Client: A tyrosine in one of the target's loops sits within the site this nanobody covers. The target is the molybdopterin synthase sulfur carrier subunit from Planctomycetota.

Target sequence: MSDVRNIVRVQLFAAARDIAGREVVELEIVRPTEIATLRKQLLEMVPGLQPLANALLWAVNNEYVRDDRVVGPSDAVACFPPVSGG

Starting nanobody: QVQLQESGGGLVQPGGSLRLSCAASGFTVSSTIVGWFRQAPGKEREFVAASLEVGDWTNYADSVKGRFTISTDNAKNTVYLQMNSLNSGDTAVYYCAAPKTVALYYSRPGSYAYWGQGTQVTVSS

Predicted starting complex, target first:
């Protein structure tokens, strides 16, 4: 039985949500983990995102971050491509 | 408290160049989308360009693509808009803007909560 405290919930928006077919992907971690590692886990879980991989932006607690940002289960993590809207 | 201040506007001849600055306080420009907009008299505010340094990402409106370039000086917490090959259609008040959190729709003014006062750019014939 996995510990729910070891889960990072990644909120998906725009094309990332549409491709994954869901608004949230839960990624299991064993320690505080870099976004680079979560990106790899996400692409393994949702291979359809591979064509967007280089375009995906990551935000943690409402701040855009680079791949070396470390996150844990209490962080609000979001992932999406840039969207013009107009 | 978040503040943005544009500078660098002025009067320039067609074909000339200007560099606008957007000095920011209260947030770090490298981790925030910064948008540039402009408004000519009697027209609605229109998207010019946007950037996000941590994402190595920029986008330009078609009307300015190839002529305008965004750059960032992180030490000064400042974003620049280099405007080249200016023509009369570029005459407007230019604004920089930042969202409260993230800007899902970067070309929409409504995605931005904080705005500078604007700087006038006039291209005379």
């Amino acid at each position: 039985m996995s510990d729910v405290r070891n889960i990072v919930r990644v909120q998906l928006f725009a094309a990332a949500r549409d491709i994954a077919g869901r608004e949230v992907v839960e990624l299991e971690i064993v320690r505080p983990t870099e976004i680079a590692t979560l990106r790899k886990q996400l692409l393994e879980m949702v291979p359809g995102l591979q064509p967007l991989a280089n375009a995906l932006l990551w935000a943690v607690n409402n701040e855009y971050v680079r791949d070396d940002r470390v996150v844990g289960p209490s962080d609000a993590v979001a992932c999406f491509p840039p969207v013009s809207g107009g | 408290q978040v503040q943005l201040q544009e500078s660098g506007g002025g009067l320039v001849q067609p074909g000339g160049s200007l560099r606008l600055s957007c000095a920011a306080s209260g947030f770090t420009v490298s981790s925030t989308i910064v948008g540039w907009f402009r408004q000519a008299p009697g027209k609605e505010r229109e998207f010019v360009a946007a950037s996000l340094e941590v994402g190595d990402w920029t986008n330009y409106a078609d009307s300015v693509k190839g002529r305008f370039t965004i750059s960032t000086d992180n030490a000064k917490n400042t974003v620049y808009l280099q405007m080249n090959s200016l023509n009369s259609g570029d005459t407007a008040v230019y604004y920089c803007a930042a969202p409260k959190t993230v800007a899902l729709y970067y070309s929409r003014p409504g995605s931005y909560a904080y705005w500078g006062q604007g700087t006038q750019v006039t291209v005379s014939s």

Consultant: That is target Y64, numbering sequentially along each chain rather than by an antibody scheme. The site also includes F13, L57, F80 and the tail from P81 to G85. Structures and outcomes here are model predictions, so experiments might disagree. Each variant changes the binder and is compared with the template, the best design so far.

Client: If the binder carries L to F at position 52, does binding get stronger?

Consultant: No, it is predicted to weaken. In CDR2, L52 rests against target L57 and Y64. With phenylalanine there is no reliable pose, perhaps because a flat ring fits that space poorly.

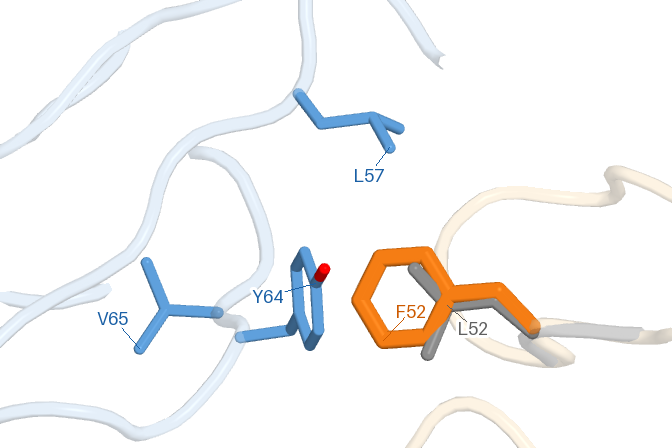
L to F at position 52, overlaid on the template's pose near L57, Y64 and V65, with the old side chain gray, the new one orange and target residues blue. Only one of the repeated predictions is pictured each time, with dashes for its possible hydrogen bonds; a bond that most other predictions lack is treated as absent in the text.

Client: Judge R to W at position 108: does binding drop?

Consultant: Yes, predicted binding drops. R108, in CDR3, touches target G85 and hydrogen-bonds to its backbone. Tryptophan leaves the binder's placement uncertain and may be too bulky beside the tail.

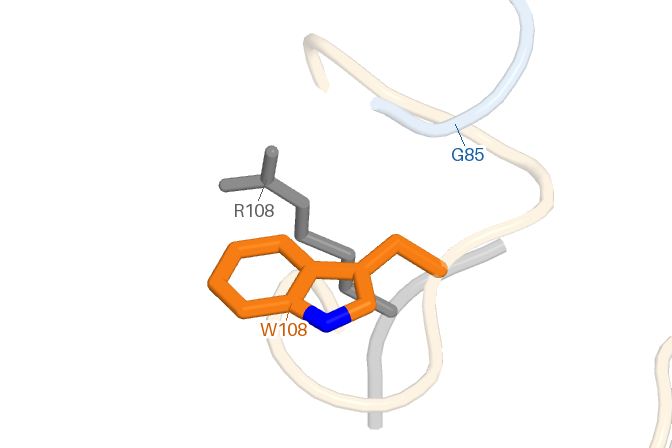
R to W at position 108, beside target G85.

Client: In what direction, if any, does A to I at position 103 move binding?

Consultant: Upward, by prediction, so this becomes the template. A103 only grazes target Y64, whereas I103 hydrogen-bonds to it through the backbone. Binder V102 gains contact with target N62 and E63, and binder L104 with target V83, though binder S31 stops packing against E63. The branched side chain may settle CDR3 into a better shape.

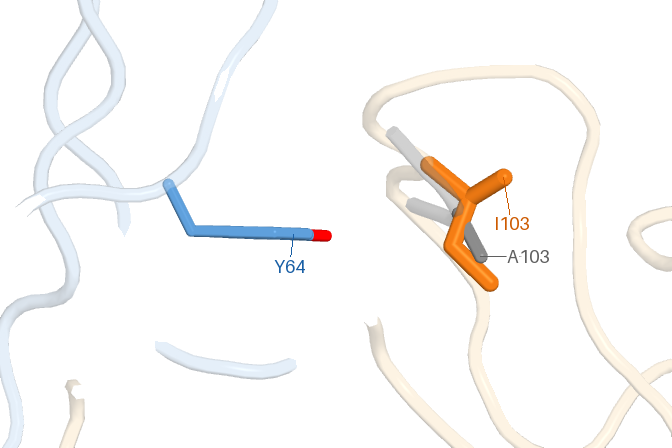
A to I at position 103, beside target Y64.

Client: What is the net effect of L to Y at position 52?

Consultant: A large predicted loss. Leucine's fit against target L57 and Y64 gives way to no dependable pose. As with phenylalanine, the ring probably crowds the space.

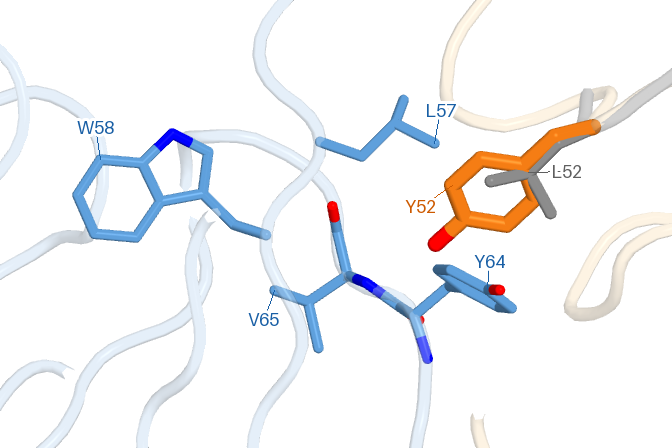
L to Y at position 52, overlaid on the template's pose near target L57, W58, Y64 and V65.

Client: Gain, loss or no change from I to S at position 33?

Consultant: A large loss is expected. I33, in CDR1, leans on target Y64, and the serine variant cannot be placed with confidence. A small polar group likely gives that ring too little cover.

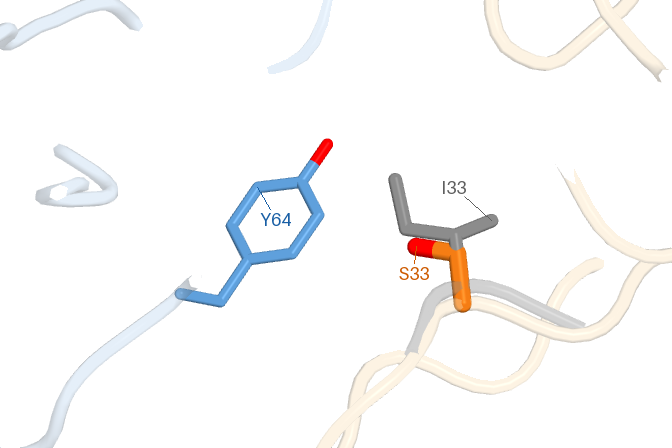
I to S at position 33, overlaid on the template's pose near target Y64.

Client: With S to G at position 107, does binding get stronger?

Consultant: Yes, it is predicted to strengthen, and the template takes the change. Serine packs against target S84 and forms several hydrogen bonds with it; glycine keeps only the one between backbones. The contacts don't explain the gain, though glycine may ease a strained turn.

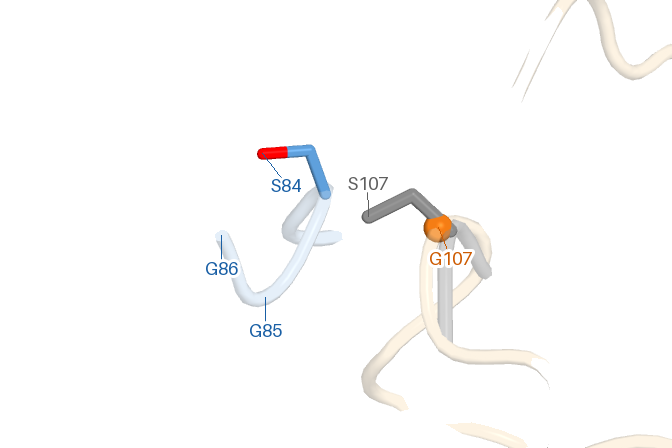
S to G at position 107, with target S84, G85 and G86.

Client: Judge R to P at position 108: does binding drop?

Consultant: No, predicted binding climbs, and proline joins the template. It gives up arginine's hydrogen bond to target G85 but still lies against that residue. Its compact ring may hold the loop in a useful shape.

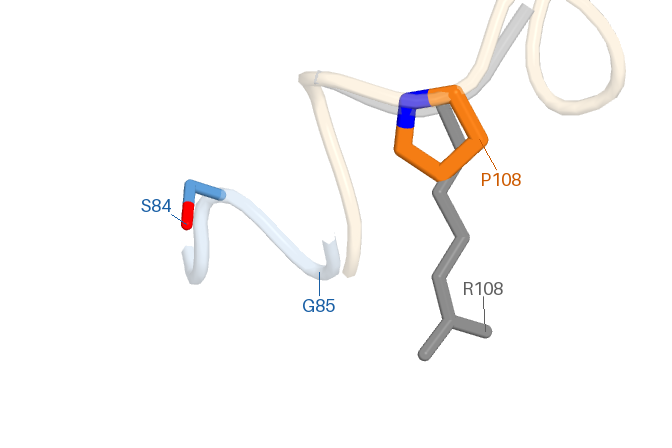
R to P at position 108, with target S84 and G85.

Client: Which way does L to M at position 52 move binding?

Consultant: Sharply downward, in the model. Methionine touches target L57 and Y64 just as leucine does, so the contacts offer no explanation. Alongside the aromatic variants, this suggests a preference for a compact, branched side chain.

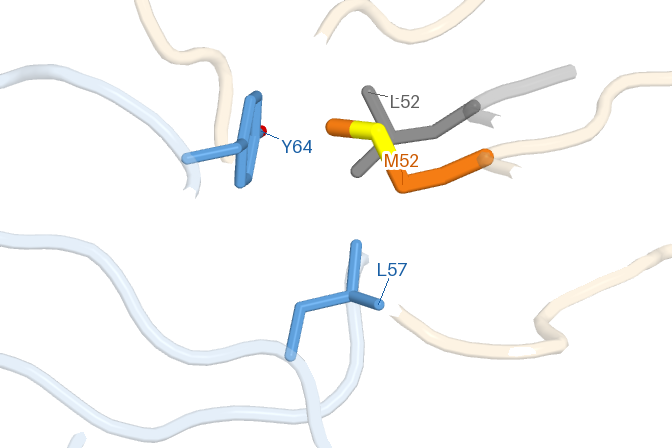
L to M at position 52, with target L57 and Y64.

Client: What is the net effect of Y to V at position 106?

Consultant: A large computed loss. Y106 lies along target P82, V83 and S84. Valine retains the backbone bond to V83 but packs only against S84. The tail appears to shift: it meets binder F47 and N59, while binder Y105 and P108 lose G85 and binder G107 loses its bond to S84.

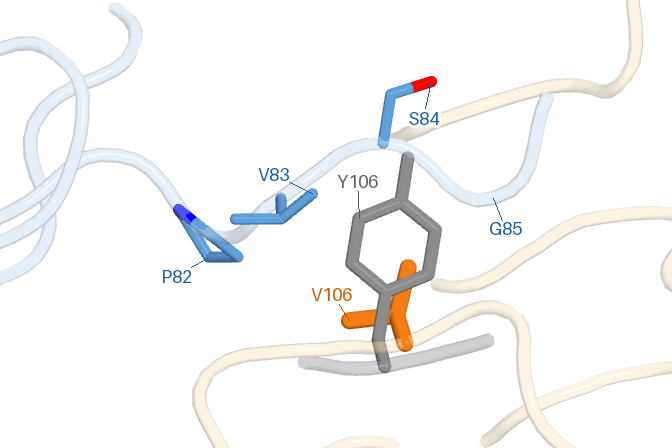
Y to V at position 106, with target P82 through G85.

Client: Gain, loss or no change from Y to F at position 106, G to R at position 107 and P to K at position 108 together?

Consultant: A large predicted loss. The template's residues hold the target from P82 to G85, while this variant has no trustworthy pose. No single change can take the blame.

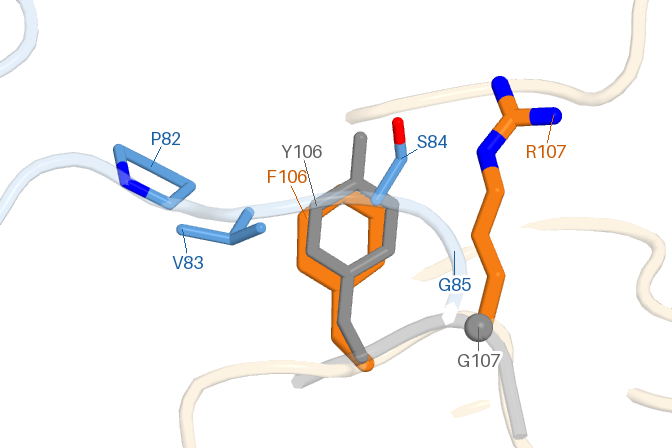
Y to F at position 106 and G to R at position 107, with target P82 through G85.

Client: If the binder carries L to F at position 104, does binding get stronger?

Consultant: No, it is expected to weaken. Both residues touch target F13 and F80 and form a backbone bond with V83, but phenylalanine loses the packing against V83. Leucine seems to fit this hydrophobic patch better.

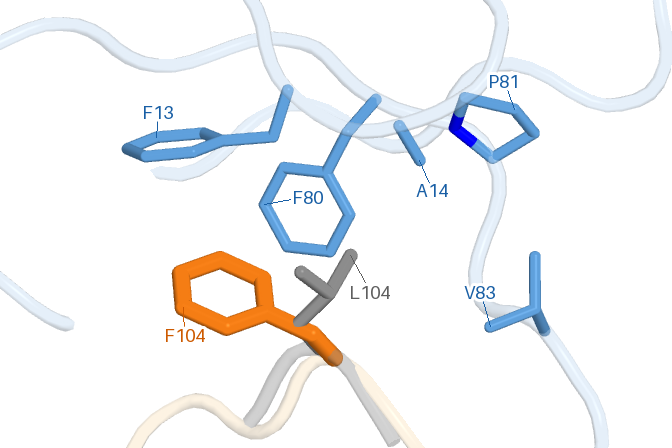
L to F at position 104, with target F13, A14, F80, P81 and V83.

Client: Judge V to F at position 54: does binding drop?

Consultant: No, predicted binding holds about steady, so the template keeps valine. Phenylalanine still touches target V65 and R66 but loses Y64, while binder T101 gains a hydrogen bond to the backbone of target N62. These may offset each other.

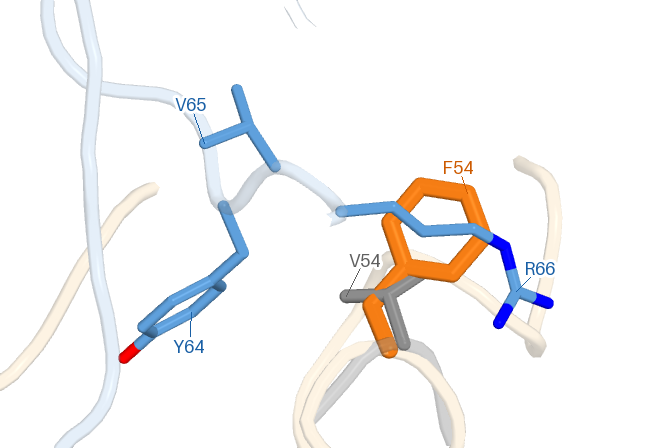
V to F at position 54, with target Y64, V65 and R66.

Client: In what direction does P to A at position 108 move binding?

Consultant: Downward, by prediction. Proline sits against target G85, whereas alanine merely brushes S84, G85 and G86. Smallness alone seems insufficient; proline's ring probably supplies both contact and stiffness.

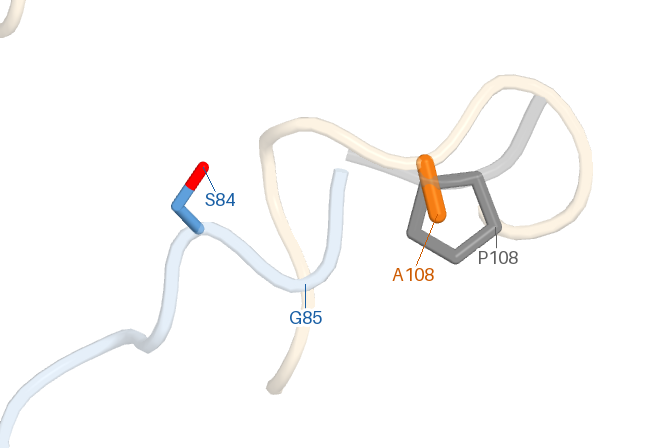
P to A at position 108, with target S84 and G85.

Client: What is the net effect of Y to K at position 106?

Consultant: A large modelled loss. Tyrosine spans target P82 to S84, but lysine yields no convincing pose. Like valine, it lacks the broad ring that probably supports the tail.

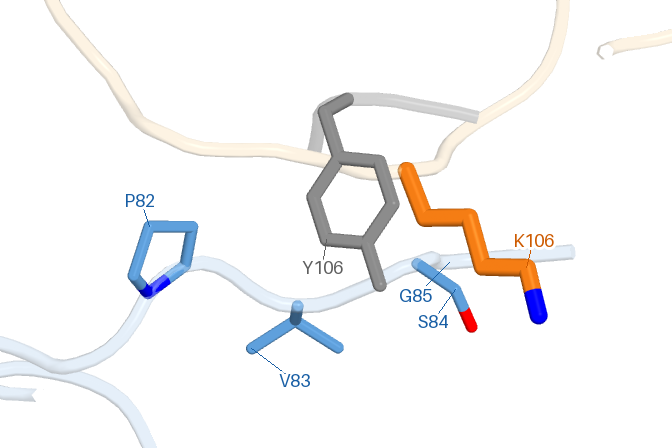
Y to K at position 106, overlaid on the template's pose near target P82 through G85.

Client: Gain, loss or no change from Y to N at position 105?

Consultant: A large predicted loss. Tyrosine contacts target V83 and G85. Asparagine touches V83 and S84 and hydrogen-bonds to the G85 backbone, but binder P108 loses G85. The new bond apparently cannot replace the ring's surface.

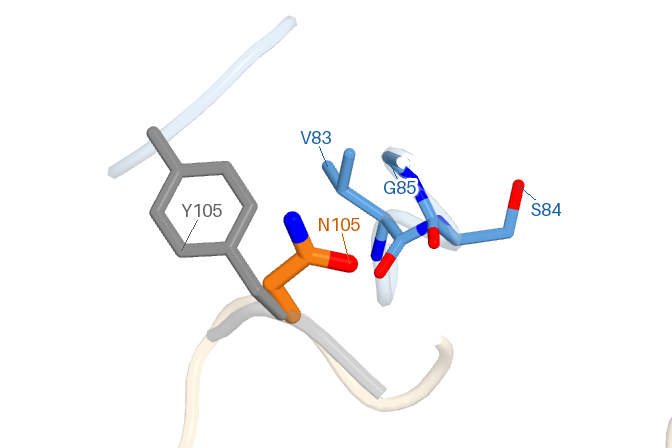
Y to N at position 105, with target V83, S84 and G85.

Client: With S to Y at position 31, I to L at position 33 and L to V at position 52 together, does binding get stronger?

Consultant: Yes, it is predicted to strengthen, making this the template. Y31 skims target Y64 and R66, where serine skims only Y64. L33 keeps the contact with Y64, and V52 those with L57 and Y64. Such similar contacts don't explain the gain, and no one change can be credited.

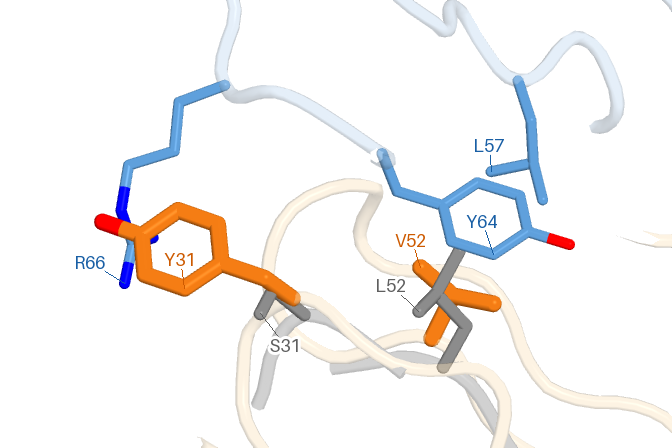
L to V at position 52 and S to Y at position 31, with target L57, Y64 and R66.

Client: Judge S to Y at position 30: does binding drop?

Consultant: Yes, predicted binding drops, so serine stays. S30 has no lasting target contact. Tyrosine reaches target R66, but binder E53 loses its salt bridge to that arginine, which is probably a poor trade.

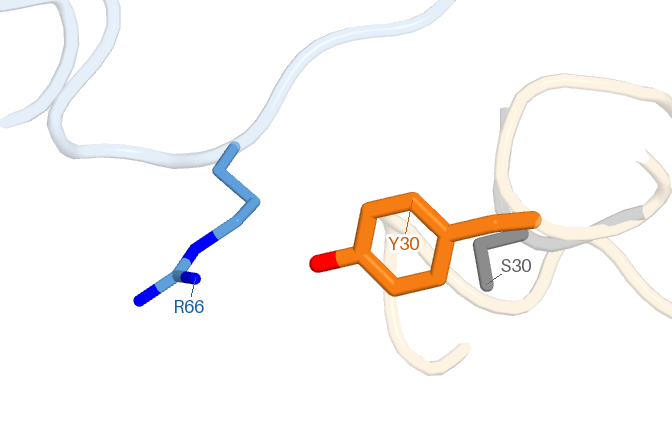
S to Y at position 30, beside target R66.

Client: Which design comes out best overall?

Consultant: The one carrying Y31, L33, V52, I103, G107 and P108. Its modelled interface is confident, and its predicted binding is far better than the starting design's.

Best design: QVQLQESGGGLVQPGGSLRLSCAASGFTVSYTLVGWFRQAPGKEREFVAASVEVGDWTNYADSVKGRFTISTDNAKNTVYLQMNSLNSGDTAVYYCAAPKTVILYYGPPGSYAYWGQGTQVTVSS

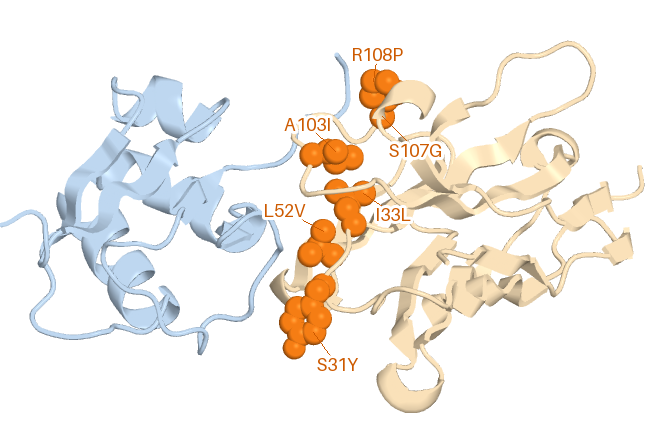
The whole final complex, with the target pale blue, the binder pale orange and side chains that differ from the start as orange spheres.

Client: What does this target want from a binder?

Consultant: The predictions favor hydrophobic cover around target Y64 and L57: leucine or isoleucine at binder position 33, and compact, branched valine or leucine at 52. Position 54 accepts valine or phenylalanine, and binder E53 pairs with target R66. In CDR3, V102 and I103 engage target Y64, while L104 fits against target F13, F80 and V83.

Along the target's tail, they favor tyrosines at binder positions 105 and 106, glycine at 107 and proline at 108, with backbone hydrogen bonds to target V83 and S84. They disfavor serine at 33, aromatics or methionine at 52, phenylalanine at 104, removing the ring at 105 or 106, tryptophan or alanine at 108, and a tyrosine at 30 that disrupts the salt bridge.